User: The target is the DUF302 domain-containing protein from Acidiphilium acidophilum.

Target sequence: MNKFNRWAVAGIAVSGLTIGVASAGTIYEVAIPTPAAKVMPELKKALGQNHFKVFTKVDILKRVKAKVSALHITNFNTPGFSNVTAVIFCSPVYFNKLLDADSKAASVCPLSVTVYSLKGKTEIAYPERGPMIEGTSAHAVGLQIDKSVMAALDSIPGAKAAD

Starting binder: SAFAELLNLLNRMYEKGKISPKTYAMMLFTALAAEAFRYGDDGDDEEDASDPAVFAMSSQDFAAALPQFRKENGDEEEVREFESLFRRMLQ

The two are predicted to dock like this:
Amino acid sequence: MNKFNRWAVAGIAVSGLTIGVASAGTIYEVAIPTPAAKVMPELKKALGQNHFKVFTKVDILKRVKAKVSALHITNFNTPGFSNVTAVIFCSPVYFNKLLDADSKAASVCPLSVTVYSLKGKTEIAYPERGPMIEGTSAHAVGLQIDKSVMAALDSIPGAKAAD
Amino acid sequence: SAFAELLNLLNRMYEKGKISPKTYAMMLFTALAAEAFRYGDDGDDEEDASDPAVFAMSSQDFAAALPQFRKENGDEEEVREFESLFRRMLQ
Repeated sequence: MNKFNRWAVAGIAVSGLTIGVASAGTIYEVAIPTPAAKVMPELKKALGQNHFKVFTKVDILKRVKAKVSALHITNFNTPGFSNVTAVIFCSPVYFNKLLDADSKAASVCPLSVTVYSLKGKTEIAYPERGPMIEGTSAHAVGLQIDKSVMAALDSIPGAKAAD
Repeated sequence: SAFAELLNLLNRMYEKGKISPKTYAMMLFTALAAEAFRYGDDGDDEEDASDPAVFAMSSQDFAAALPQFRKENGDEEEVREFESLFRRMLQ
């Protein structure tokens, strides 16, 4: 039976043996009609205004290109992305609130968004955390985090909710 | 390699219109994180994708994206092949 990842709610498994819950996966997305170079400073500013701190960025496209070259793979970037970046962040305030509500919720942080660009336009995809911790004492805090991240994304100049 | 096979599968799904750019981008992140965690990454130290925390993060993102991926693709065997390749990358 192709059970859909019941363990995916935990999201903590290093081995990737996660089983998804049908209600666990909700992606919030905004589209901005400008290149990533203009979006990234505004994203960092917007997250900071909502009490999030960016810890690191992973240039996914650059790193996959390096692996592809070593493995003799061609044409891996079929969509033609000019940028694919993971931005990793959290908030000490929200982290403390999660721990106060449920010590098992510590795994909610860090958070990420995936930033990708096509044809001079940039989109940002946020995998929501509230649905992943439904049924825990931290669920309400998880929903607060999601609202704050979505508010940050919505505040980026030119951002519009994407379907 | 399993990474190469997974990338080829992801490209074919996109070419057939079976996944969105969003899904492609998120699954690219998860594939990179798993490969870097298992076999290391030759990138500079500031962007070390082999960090276990980066892999744990991408596993959360994979779990969040998987329902959308299954819905977009619609082919249960192809989705199972993708999941199988992902698991092989971790062995």

Advisor: Every structure and binding outcome here is a prediction from modeled complexes, not a measurement.

User: What does the first step, F55M/Q60E/E76D, do to the binder?

Advisor: It is predicted to diminish binding, so the starting design remains the template. In helix 4, F55 only grazes the target, while Q60 hydrogen-bonds to the target's R129 and S107 backbone. E76, in helix 5, hydrogen-bonds to the target's N2. Glutamate lacks glutamine's amide donor, which may matter, but the new complex is too uncertain to show a cause.

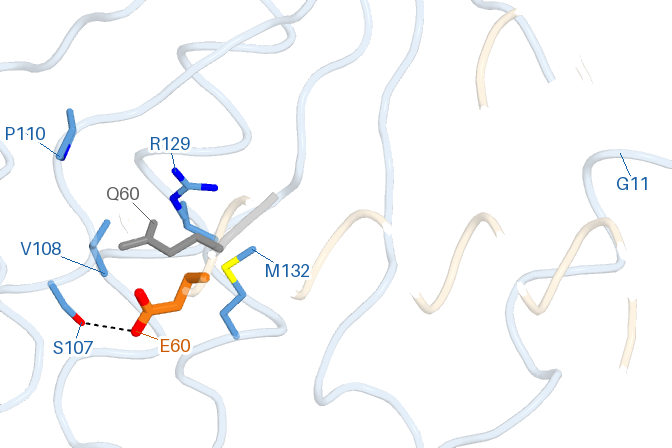
Q60E near the target's S107, R129 and M132, with the old side chain gray, the new one orange and target residues blue. Each close-up shows one of several predicted models, with close polar atoms joined by dashes; only those that persist from model to model count as bonds in the text.

User: How about L7M/K22A?

Advisor: This pair is predicted to boost binding and becomes the template. In helix 1, M7 settles against the target's I73, which leucine only brushed. In helix 2, A22 gives up lysine's salt bridge to the target's E29 but gains a backbone hydrogen bond to its Y116. The salt bridge appears dispensable, though either change could supply the gain.

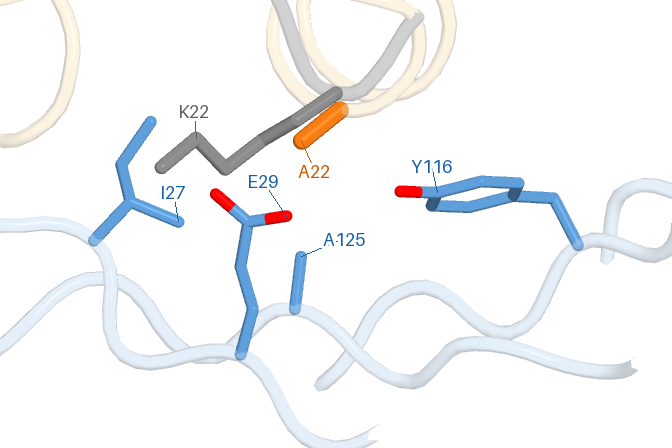
K22A beside the target's I27, E29, Y116 and A125.

User: And Y14F/F29Q?

Advisor: A boost in binding is predicted, and both changes join the template. F14, in helix 1, keeps tyrosine's contacts with the target's T78 and P79. Q29, in helix 2, still lies against the target's I60 and A86, and adds hydrogen bonds to its S112 and T114. An amide can satisfy those hydroxyls as phenylalanine cannot, making it the likelier contributor.

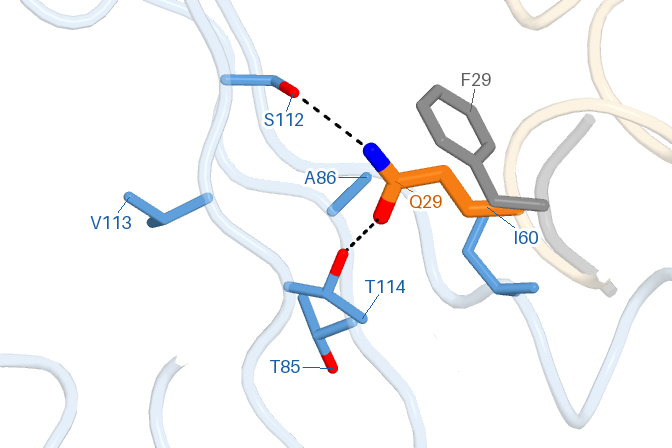
F29Q among the target's I60, A86, S112 and T114.

User: What comes of F37Y/A49L/A56R?

Advisor: Predicted binding is about the same, so the template stays. Position 37, in helix 2, has no lasting contact with either side chain. L49, in helix 3, reaches the target's V58 as well as R63, while position 56, in helix 4, trades the target's P110 for S107. These shifts bring no net benefit.

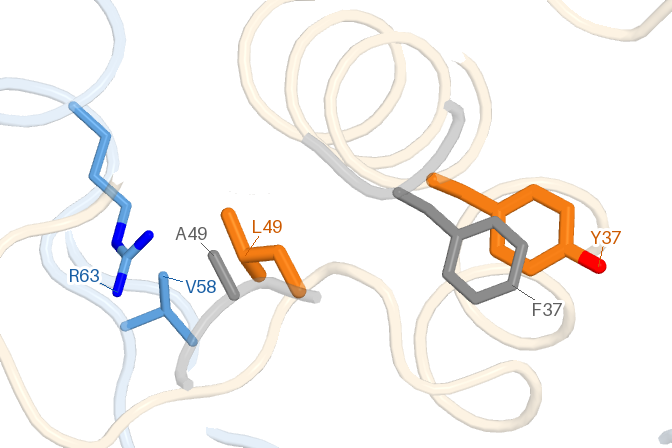
A49L and F37Y, with the target's V58 and R63.

User: What about D45E/A49H?

Advisor: These helix 3 changes are predicted to leave binding essentially unchanged, and neither is kept. Position 45 stays clear of the target, and H49 loses alanine's contact with the target's R63, suggesting that this contact matters little.

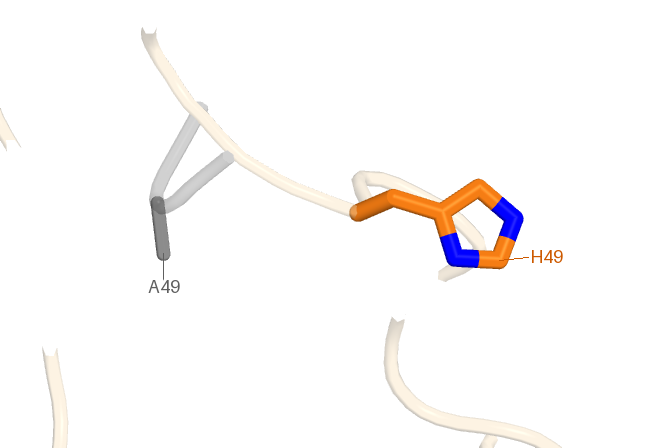
A49H, with the old binder laid onto the new pose and no target residue close enough to draw.

User: How does A56R/A64V fare?

Advisor: It is predicted to diminish binding sharply and is dropped. R56 again moves from the target's P110 to S107. In helix 4, V64 still meets the target's P127 and adds G25 and M132, but loses alanine's backbone hydrogen bond to T26. Since A56R was tolerated earlier, valine is the suspect: its branched side chain may displace the helix.

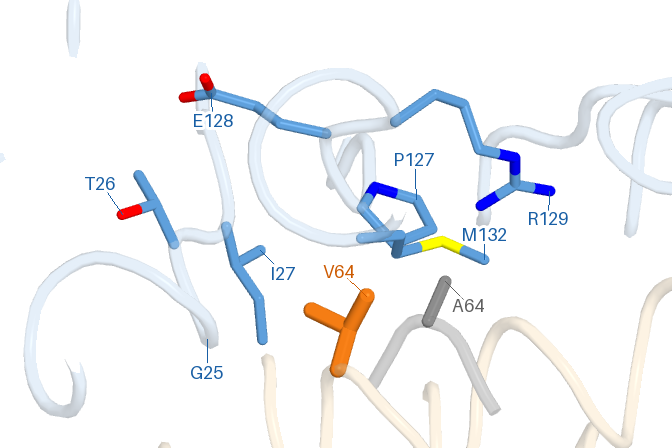
A64V near the target's G25, T26, P127 and M132.

User: Next is A4W/P21W/D45Y.

Advisor: Binding is predicted to diminish greatly, and the template stands. A4, in helix 1, rests against the target's I73, and P21, in helix 2, against its F81; D45 makes no lasting contact. Tryptophan may be too large for either contact site, but no reliable arrangement emerges to confirm that.

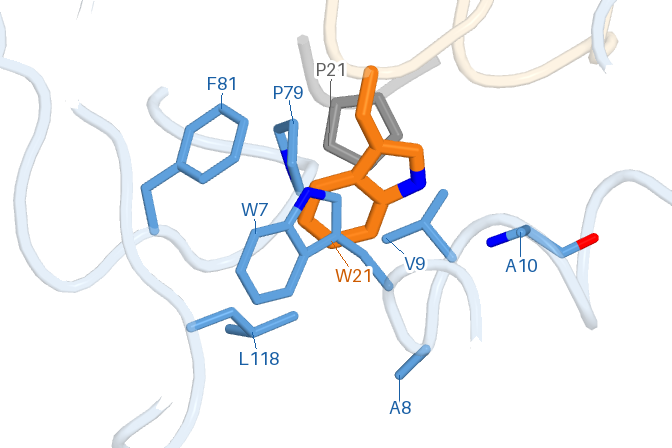
P21W with the target's P79, F81 and L118.

User: What happens with F3Y/N11Y?

Advisor: These helix 1 changes are predicted to diminish binding substantially and are discarded. Position 3 shifts from the target's K67 to L71 and I73. Y11 lies along the same target loop as asparagine, but loses the hydrogen bonds to T78 and the N75 backbone. The binder's F14 and E15 also leave that threonine, so the ring may disrupt a close polar fit.

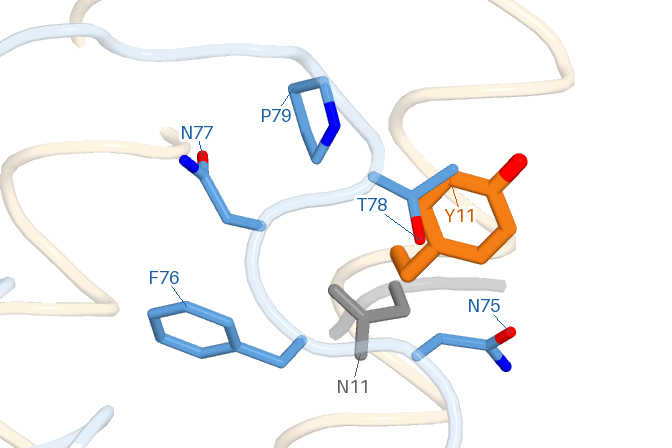
N11Y beside the target's N75, T78 and P79.

User: And A22V/A25G/A65G?

Advisor: The set is predicted to diminish binding strongly, so it is set aside. V22 touches the target's E29 and Y116 without alanine's backbone hydrogen bond. In helix 2, G25 loses the snug fit against the target's F81 and Y116, and in helix 4, G65 only skims its I27. Glycine removes a methyl group and tends to destabilize helices, so both effects may contribute.

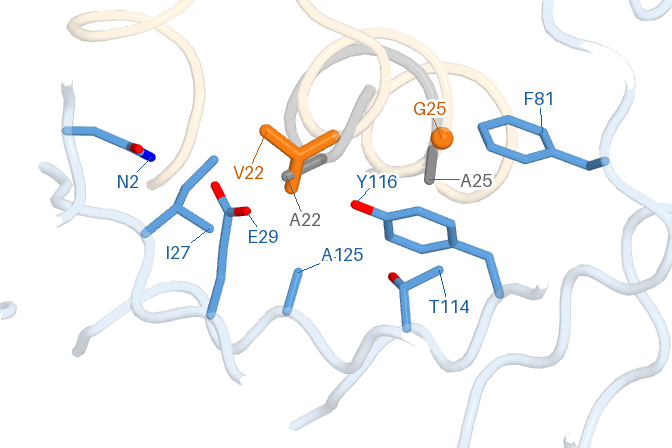
A22V and A25G near the target's E29, F81 and Y116.

User: What does L32W/P67L do?

Advisor: It is predicted to diminish binding and is not kept. W32, in helix 2, retains leucine's contacts with the target's I60, R63 and V64 and adds V58. Position 67, in helix 4, touches the target's T26 either way. The binder's A49, A63 and A65 lose contacts, so the added bulk may unsettle the fit elsewhere.

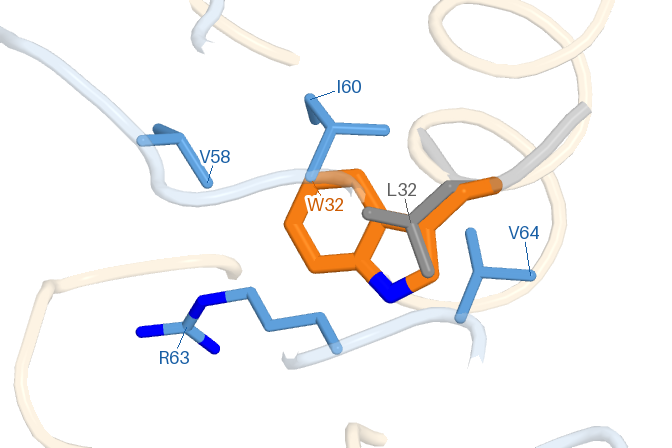
L32W against the target's V58, I60, R63 and V64.

User: How about A36S/D42K?

Advisor: Little change in binding is predicted, and the template stays. Position 36, in helix 2, remains out of steady reach of the target. K42, in the following loop, gains a backbone hydrogen bond to the target's R63, with no evident payoff.

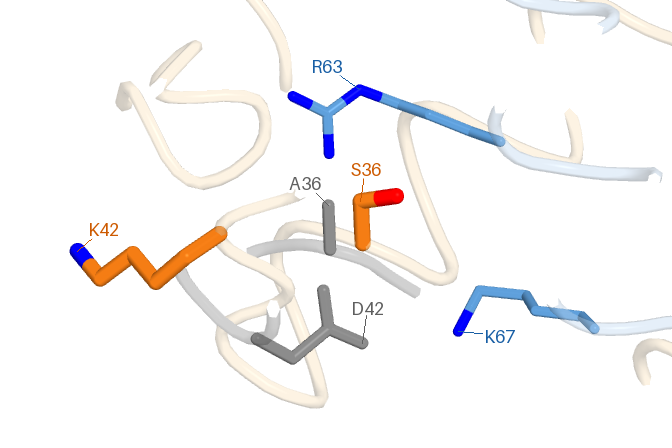
D42K and A36S, with the target's R63 and K67.

User: What about A22L/L32A?

Advisor: These helix 2 changes are predicted to boost binding and form the new template. L22 loses the backbone hydrogen bond but spans the target's I27, E29 and Y116, restoring nonpolar reach without lysine's charge. A32 touches only the target's I60. Together with the tryptophan result, this suggests that less bulk suits position 32, although neither change appears alone.

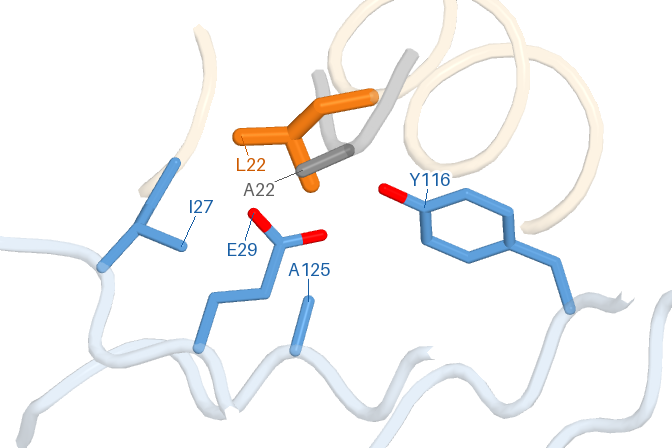
A22L beside the target's I27, E29 and Y116.

User: And F3R/A25M/A56V?

Advisor: Predicted binding diminishes steeply, so none is kept. F3 now sits against the target's nonpolar V64, L71 and I73, an unlikely home for arginine. Methionine may overfill A25's space by the target's F81 and Y116, while A56 hardly reaches its P110. These are guesses, since the altered binder cannot be placed reliably.

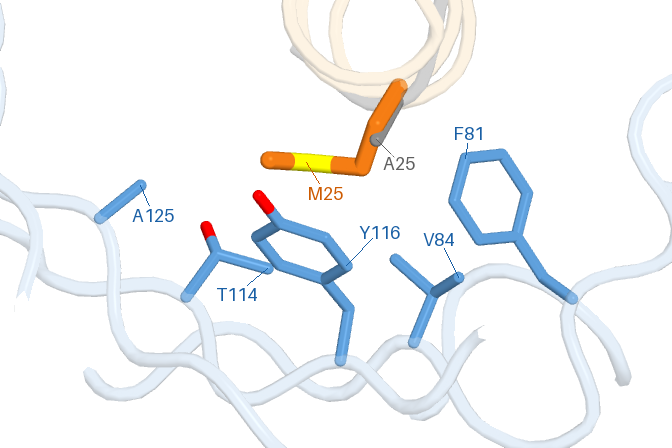
A25M among the target's F81, V84, T114 and Y116.

User: What comes of A33I/A49L/A56R?

Advisor: The combination is predicted to boost binding and becomes the template. I33, in helix 2, gains a nonpolar contact with the target's I60 that alanine lacked. L49 trades the target's R63 for V58, and R56 only brushes its S107. Those two changes were part of a neutral step earlier, which points toward isoleucine, though the template has since changed.

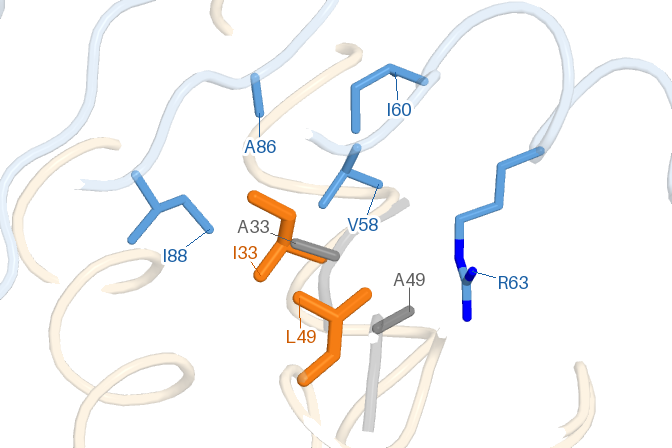
A49L and A33I near the target's V58, I60 and R63.

User: How does A25E/D41H/L49Y fare?

Advisor: It is predicted to diminish binding considerably, and the template holds. E25 puts a charge against the target's F81, T114 and Y116, where burial is probably costly. In the loop after helix 2, H41 loses aspartate's salt bridge to the target's K67, and Y49 loses leucine's contact with its V58. Any of these could contribute.

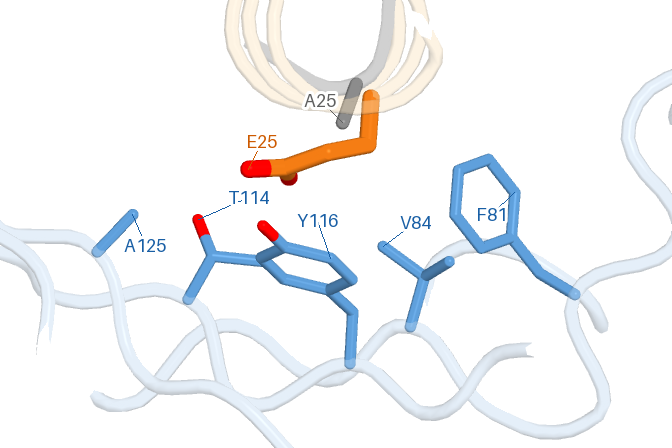
A25E near the target's F81, T114 and Y116.

User: Which design comes out best?

Advisor: The one carrying L7M/Y14F/K22L/F29Q/L32A/A33I/A49L/A56R, which is predicted to boost binding greatly over the start, with a confidently modeled interface.

Final binder: SAFAELMNLLNRMFEKGKISPLTYAMMLQTAAIAEAFRYGDDGDDEEDLSDPAVFRMSSQDFAAALPQFRKENGDEEEVREFESLFRRMLQ

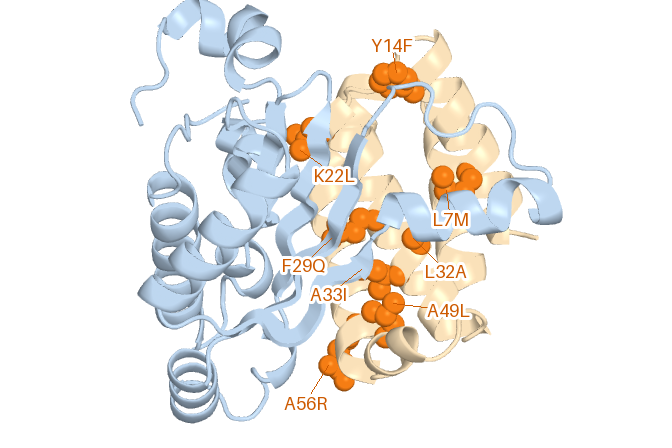
The final complex, with the target pale blue, the binder pale orange and side chains that differ from the start as orange spheres.

User: What does this target want from a binder?

Advisor: The predictions favor a closely fitted helix 2, though every step combines changes, so single preferences are inferred. They favor leucine at binder position 22 against the target's I27 and Y116, alanine at 25 against its F81 and Y116, and glutamine at 29 for its S112 and T114 hydroxyls. A small residue at 32 and isoleucine at 33 suit the target's I60.

In helix 1, they favor nonpolar F3, M7 and F14, with N11 hydrogen-bonding to the target's loop around N75. In helix 4, the best design retains M57 against the target's L111, Q60 bonded to its S107 backbone, D61 paired with its R129, and a small A64 against its P127. The binder's acidic E35 and D41 meet the target's K67.

The predictions argue against glycine, methionine or glutamate at binder position 25, large rings at 4, 11, 21 or 32, arginine at 3 and valine at 64. Extra contacts do not help in themselves if a bulkier side chain disturbs the fit around it.